The target is a hemerythrin-like domain-containing protein from Myxococcia, and the sequence used here may be just one domain of it. The binder is a helical minibinder of 92 residues.

Target sequence: MKRDPNLQDLSRDHHHALVLARRAEKTAETGSDEEITSMWESIARTFDSDLGPHFEVEEQQLLPPLEAAGEHELVGRTRSDHERLRALRAQAGDERGRLGRFGELLREHVRFEESELFPTAEKVLDPSELVAVAKASAATPTAVQRADGRAKKGSAE

Starting binder: MSEEERERREREIREAKRRFEELYNEASRYIRRIRNEEKAREARSRQKNLKKQFEEKSESIDPGDPPPLIDMFFDDSLQKAEELVELAKEFQ

A model of the two together, with the target as the first chain:
Amino acid sequence: MKRDPNLQDLSRDHHHALVLARRAEKTAETGSDEEITSMWESIARTFDSDLGPHFEVEEQQLLPPLEAAGEHELVGRTRSDHERLRALRAQAGDERGRLGRFGELLREHVRFEESELFPTAEKVLDPSELVAVAKASAATPTAVQRADGRAKKGSAE
Amino acid sequence: MSEEERERREREIREAKRRFEELYNEASRYIRRIRNEEKAREARSRQKNLKKQFEEKSESIDPGDPPPLIDMFFDDSLQKAEELVELAKEFQ
């Protein structure tokens, strides 16, 4: 079954998130201390420009209608994963251990959203609720989406 | 995932990679014929970035990942490769 067009921008963000997760995992495993520090600096920039805005679209537009539809466990897991990722980025100390945990959690979180959260949203949400997700994603495109030629759609303003 | 399903997914992935490479090579043929130096440089830069992104994302995907994620990645990659071919034709 194809991903709903209204969720495709979020799924494209996930392709880039998997690249970041793999880099984090490999660097934690085999990187020098300098490479680990550099990877955290890259994660901080990517979080500000891409992951943070991506999480906000999900938290503001996708999760509330899912919760209204009774999907409390899926919503709870999504919010918990987002907060754990924010915490791992924001904490100090154990740079190598945290980097490995960040990469693993990000990868597992993307897989959860693609295998459980998004299919449930496609099944239980109204078309208008899914359109609202797409509009929010288009209105605040991530830096990755802009680079892919998905600039802001000014016609809606 | 059964062994048959995994083998089928692996085959589909190999076919998509082969198609990407075909389009990539087609783009190269048109790019080599671009007369305008600035446009040629732009097309080569886009081609290099496309290949780099394709390799990084392909390496990050596993055959056991959810099918919609895998399928969208390859559909998008093939579309971008097709767009590169068309760009190179326009730059002739």

The site centers on a helical stretch of the target from Gln8 to Arg23, rich in histidine and arginine. A second helical patch contributes Arg111, Glu114 and Ser115, and loops add the N-terminus and the region around Asp148. The binder faces this surface with its second and third helices and the loop between them. All structures here are models, and every binding outcome is a prediction drawn from them, not a measurement.

Each variant makes one change to the working design, the best so far, and is compared with it.

Pro66→Asn appears, in the model, to impair binding severely. The proline sits in the binder's loop and rests against the target's Glu114 and Ser115. With asparagine, the binder cannot be placed with confidence, so there are no new contacts to read. The rigid ring may both supply a packing surface and hold the loop in shape.

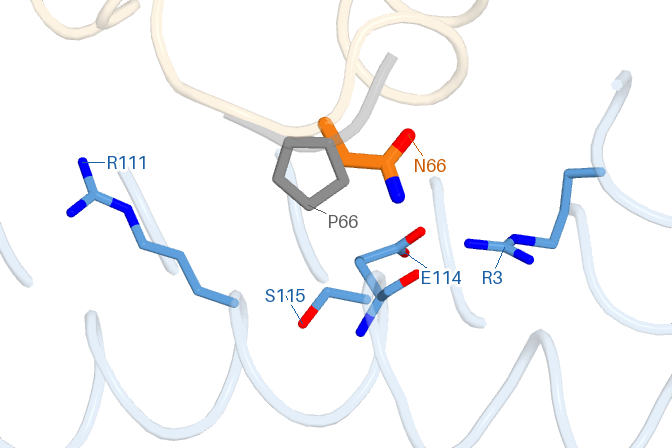
Pro66→Asn, overlaid on the earlier pose near the target's Arg3, Glu114 and Ser115, with the old side chain gray, the new one orange and target residues blue. Here and below, any dashes link polar atoms that lie close in one sampled model; the description keeps to bonds found in a majority of the models.

Summary for Leu69→Phe: a predicted improvement. In the binder's third helix, leucine lies against the target's His15 and Glu114, and its backbone hydrogen-bonds to His15. Phenylalanine keeps all of this and also reaches His14 and Leu18, suggesting that a broad, flat ring fills the space better. The binder's Asp76 loses some packing against the target's Arg12, but Phe69 joins the working design.

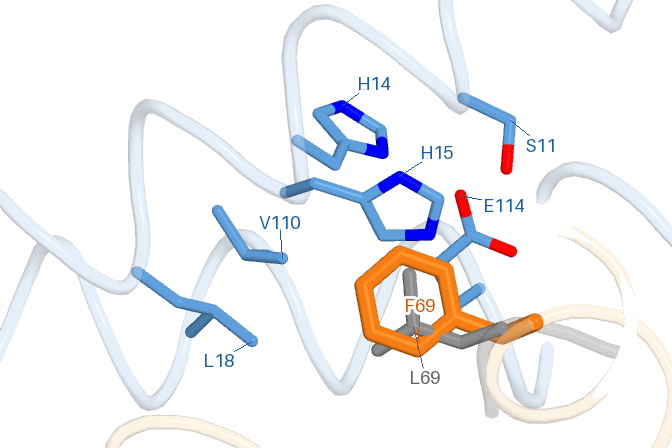
Leu69→Phe with the target's His14, His15, Leu18 and Glu114.

Phe69→Gln leaves the binder's predicted hold on the target much looser. The binder adopts a different pose, in which glutamine only grazes the target's Arg3 and Glu114. A flexible, polar side chain seems a poor substitute for the ring against the histidines and Leu18.

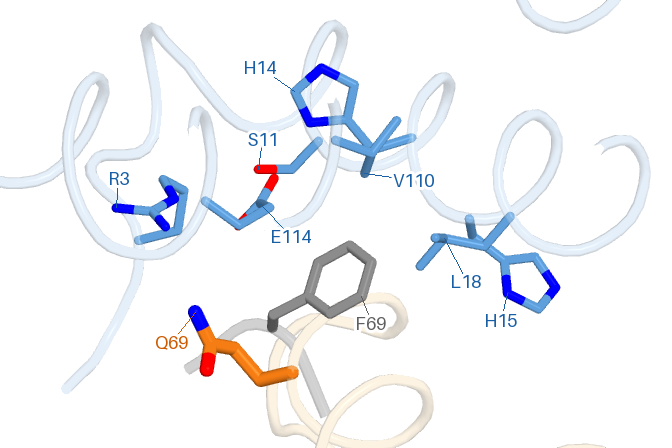
Phe69→Gln with the target's Arg3, His14, His15, Leu18 and Glu114.

Phe69→Ile is predicted to impair binding greatly. Isoleucine still meets the target's His14, His15 and Glu114, but loses Leu18 and the backbone hydrogen bond. The pose shifts, gaining bonds to the target's Arg22 while breaking the salt bridge from binder Glu56 to target Arg23. Since leucine is workable here, being hydrophobic is evidently not enough, and isoleucine's branch next to the backbone may fit badly.

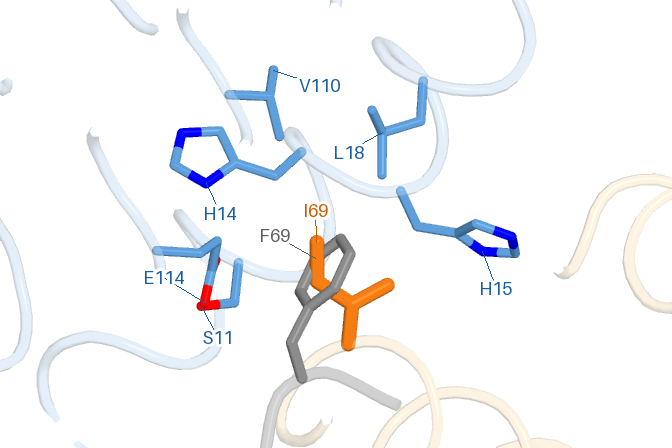
Phe69→Ile with the target's His14, His15, Leu18 and Glu114.

Summary for Pro68→Tyr: a modeled setback. In the working design, this proline near the start of the third helix nestles against the target's Met1, Lys2 and Arg3. Tyrosine, though larger, meets only the last two. Proline often suits the first turn of a helix, and that benefit may be lost as well.

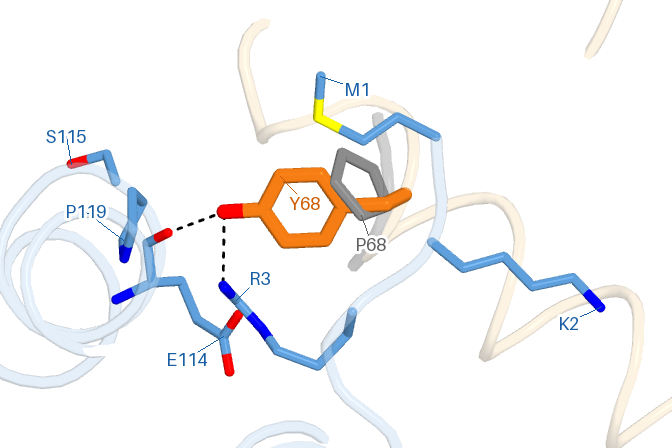
Pro68→Tyr with the target's Met1, Lys2 and Arg3.

Asp65→Gln leaves the computed grip far weaker. The aspartate, in the binder's loop, forms a salt bridge with the target's Arg111, and with neutral glutamine no reliable pose emerges. The charge pair probably helps anchor the loop, although aspartate could also be shaping the loop itself.

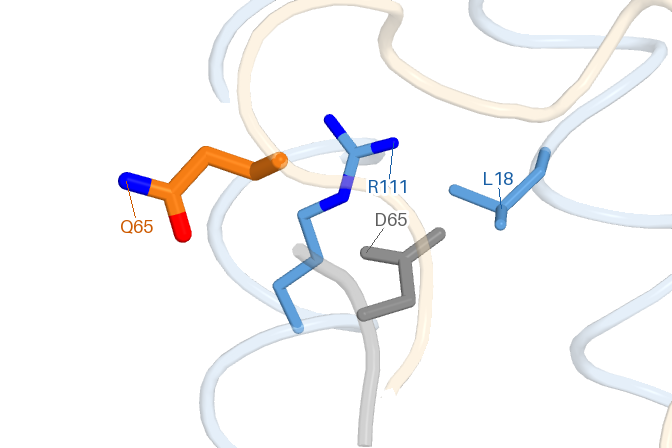
Asp65→Gln, overlaid on the earlier pose, with the target's Leu18 and Arg111.

Phe69→Ser appears to weaken predicted binding sharply. Serine hydrogen-bonds to the target's His15 and Glu114, but the ring's packing is gone, as is the salt bridge from binder Asp76 to target Arg12. The polar bonds apparently cannot make up for so much lost surface.

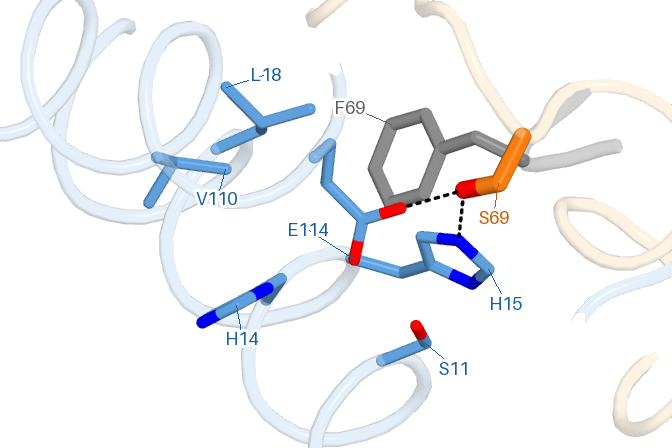
Phe69→Ser with the target's His14, His15, Leu18 and Glu114.

Summary for Lys57→His: a computed improvement. From the binder's second helix, lysine lies along the target's His16 and Val19 and hydrogen-bonds to His16. Histidine preserves these contacts and adds packing against His15. A compact, largely neutral ring may also suit this arginine-rich surface better than a positive charge does. His57 is carried forward alongside Phe69.

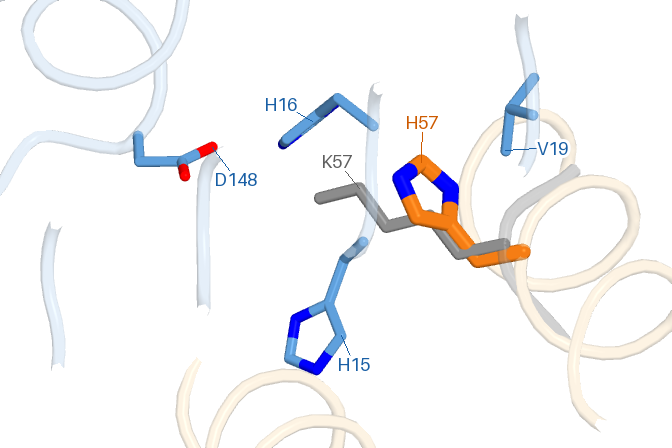
Lys57→His with the target's His15, His16 and Val19.

Pro66→Lys makes the modeled hold much looser. Lysine keeps the contact with the target's Ser115 but loses Glu114, forming no salt bridge despite the opposite charge. Elsewhere, binder Lys52 comes close to the like-charged target Arg23, and binder Ser60 slips off target Val19. As with asparagine, the loop seems to miss proline's shape and stiffness.

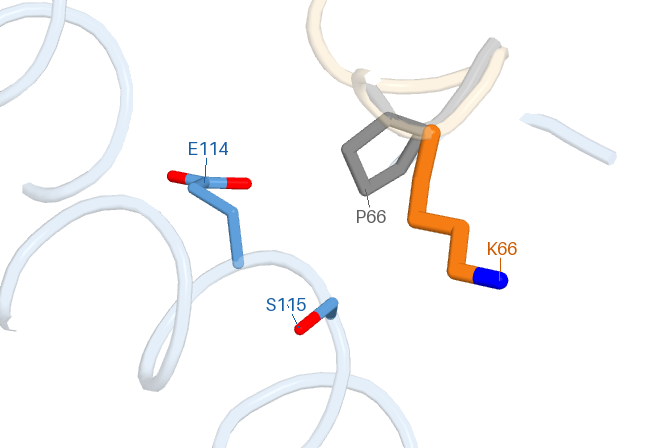
Pro66→Lys with the target's Glu114 and Ser115.

Asp76→Gln is expected to impair binding. The aspartate, on the third helix, pairs with the target's Arg12. Glutamine still touches that arginine but cannot form a salt bridge, which suggests that the charge matters beyond simple contact.

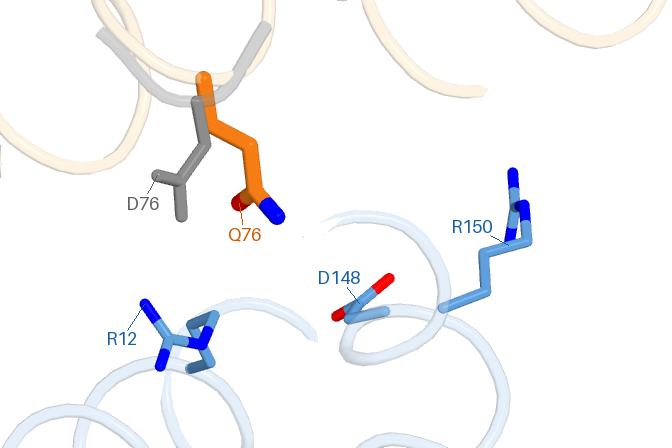
Asp76→Gln with the target's Arg12, Asp148 and Arg150.

Summary for Lys80→Phe: a neutral change in the prediction. Farther along the third helix, lysine's salt bridge with the target's Asp148 gives way to packing against Ala147 and Asp148. Either the two interactions are worth about the same or neither contributes much. The working design keeps Lys80.

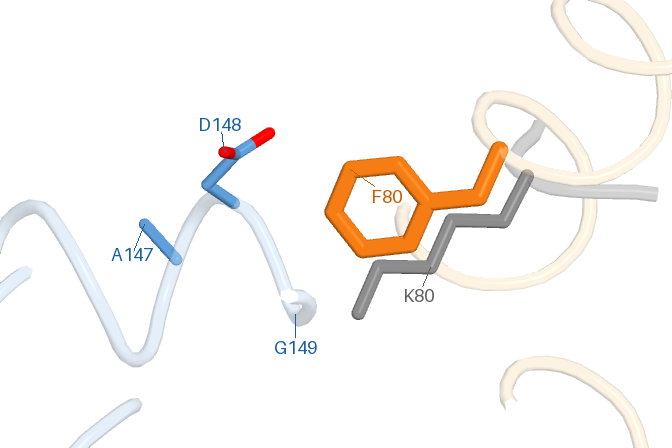
Lys80→Phe with the target's Ala147, Asp148 and Gly149.

Met72→Arg leaves the predicted hold far looser. Methionine extends from the third helix to lie among the target's Gln8, Ser11, Arg12 and His15. Arginine loses Ser11 and His15 and brings its positive charge close to Arg12, so poorer packing and repulsion probably both contribute.

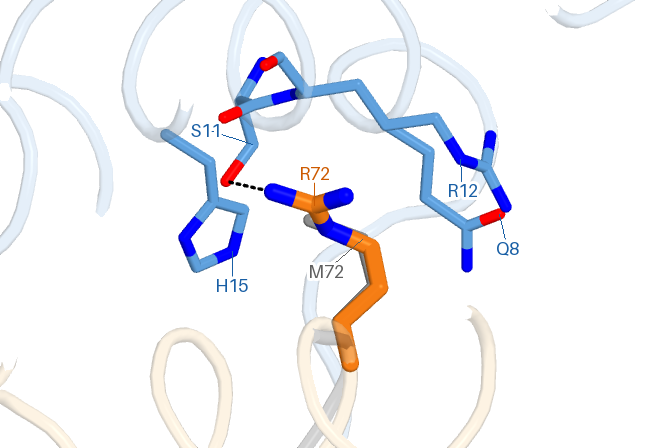
Met72→Arg with the target's Gln8, Ser11, Arg12 and His15.

Pro68→Leu appears to impair binding in the model. Leucine retains the target's Met1 and Lys2 but lets go of Arg3. New contacts elsewhere, from binder Glu59 to target Arg22 and from binder Asp65 to target Arg111, do not compensate. A nonpolar side chain alone does not seem to reproduce what proline offers.

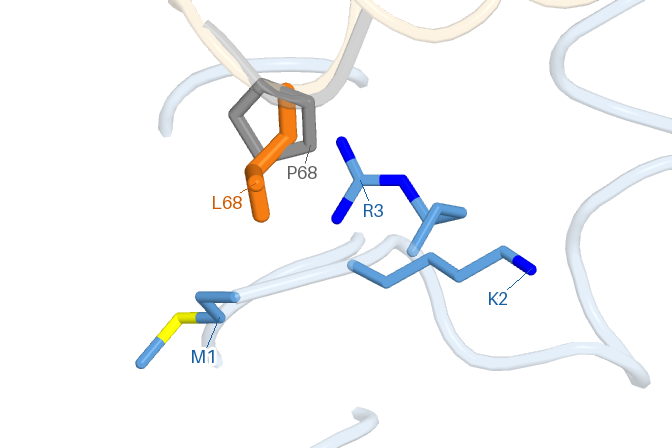
Pro68→Leu with the target's Met1, Lys2 and Arg3.

Summary for Ile61→Asp: a major predicted setback. This loop isoleucine only brushes the target's Arg111, yet with aspartate the model finds no dependable placement for the binder, even with an opposite charge nearby. So slight a contact does not explain the result. Isoleucine may instead support the binder's own loop structure.

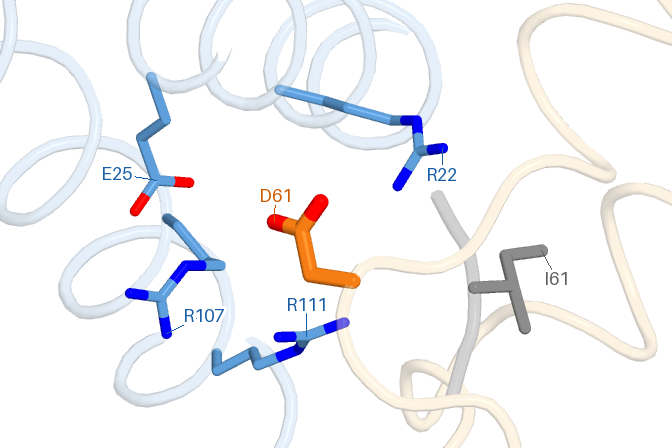
Ile61→Asp, overlaid on the earlier pose, with the target's Arg22, Glu25, Arg107 and Arg111.

Ile61→Val loosens the computed hold. Valine skims the target's Arg111 just as isoleucine does, and binder Asp65 even gains packing against that arginine. Again the contacts offer no explanation, but a milder loss from a smaller hydrophobic residue would fit a structural role.

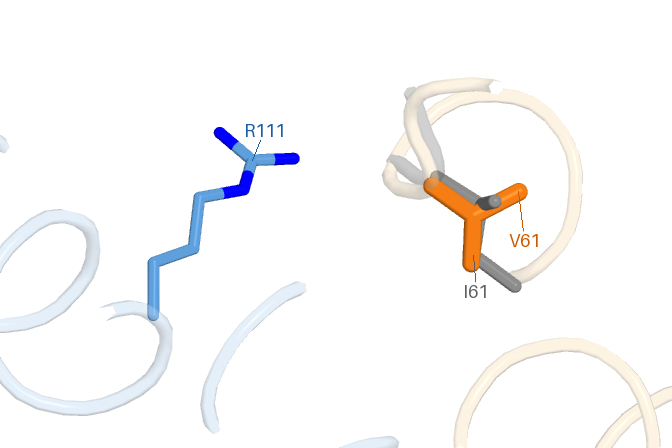
Ile61→Val with the target's Arg111.

Pro68→Ser is predicted to impair binding. Serine stays against the target's Lys2 and Arg3 but loses Met1. Aromatic, aliphatic and small polar replacements each give up part of the N-terminal contact, pointing to proline's particular geometry as the useful feature.

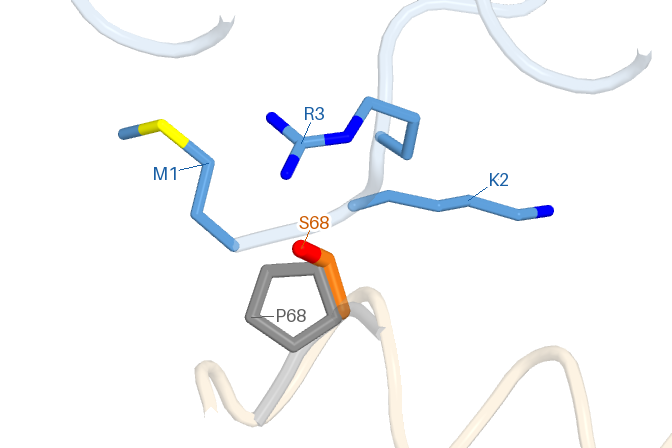
Pro68→Ser with the target's Met1, Lys2 and Arg3.

Summary for Lys80→Arg: essentially no predicted change. Arginine maintains the salt bridge with the target's Asp148 while approaching the positive Arg150. Together with the phenylalanine result, this suggests a tolerant position at the edge of the site. Lys80 stays.

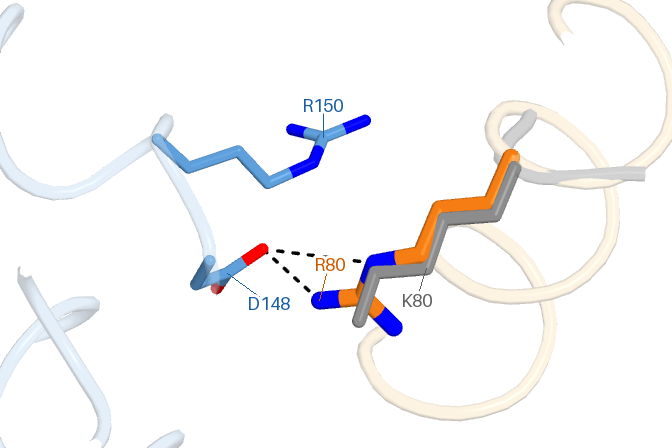
Lys80→Arg with the target's Asp148 and Arg150.

Met72→Leu leaves the binder's predicted hold tighter. Leucine meets the same target residues as methionine, namely Gln8, Ser11, Arg12 and His15, so new partners do not account for the gain. It may fill the same space with less flexibility, and it suits a helix well. Leu72 enters the working design.

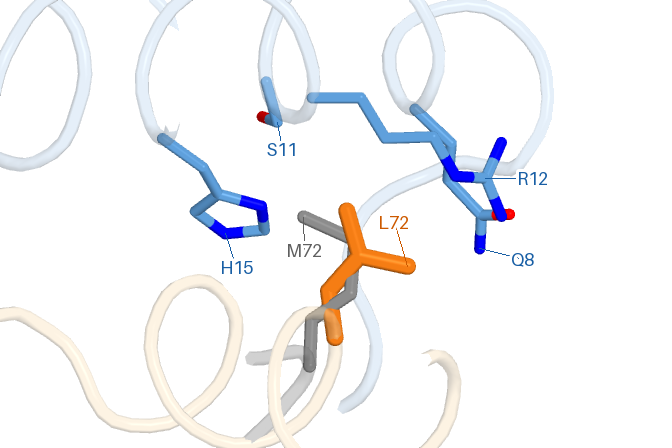
Met72→Leu with the target's Gln8, Ser11, Arg12 and His15.

The best design overall combines Lys57→His/Leu69→Phe/Met72→Leu. It is predicted to bind far better than the starting design, and its interface is modeled with confidence.

Final binder: MSEEERERREREIREAKRRFEELYNEASRYIRRIRNEEKAREARSRQKNLKKQFEEHSESIDPGDPPPFIDLFFDDSLQKAEELVELAKEFQ

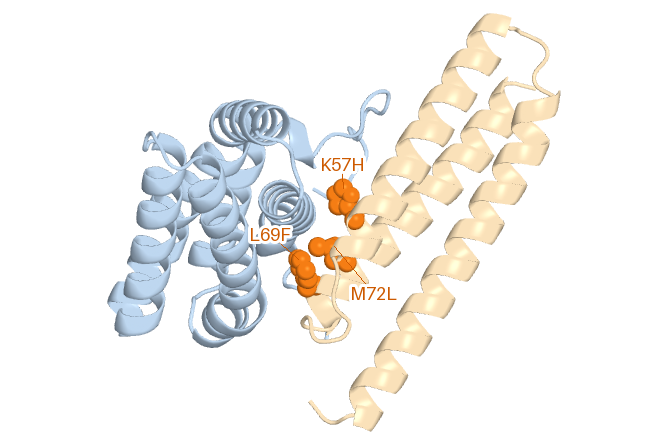
The whole final complex, with the target pale blue, the binder pale orange and the side chains that differ from the start as orange spheres.

For this target, the predictions favor close packing around its His15, which the binder's His57, Phe69, Leu72 and Phe73 all touch. Position 69 does best with an aromatic ring that also reaches the target's His14, Leu18 and Glu114. Position 72 favors leucine, and position 57 a histidine that packs while hydrogen-bonding to the target's His16.

Around this center, the models favor acidic binder residues facing the target's arginines, with Asp65 at Arg111 and Asp76 at Arg12. Binder Glu56 pairs similarly with Arg23, though it is not varied here. The binder's Ile61, Pro66 and Pro68 are best kept, probably in part for the shape they give the loop and the start of the third helix, while position 80 accepts lysine, arginine or phenylalanine about equally.

The predictions argue against polar side chains or isoleucine at 69, a positive charge at 72, neutralizing either aspartate, and assuming that a residue such as Ile61 is free to change because it has little contact with the target.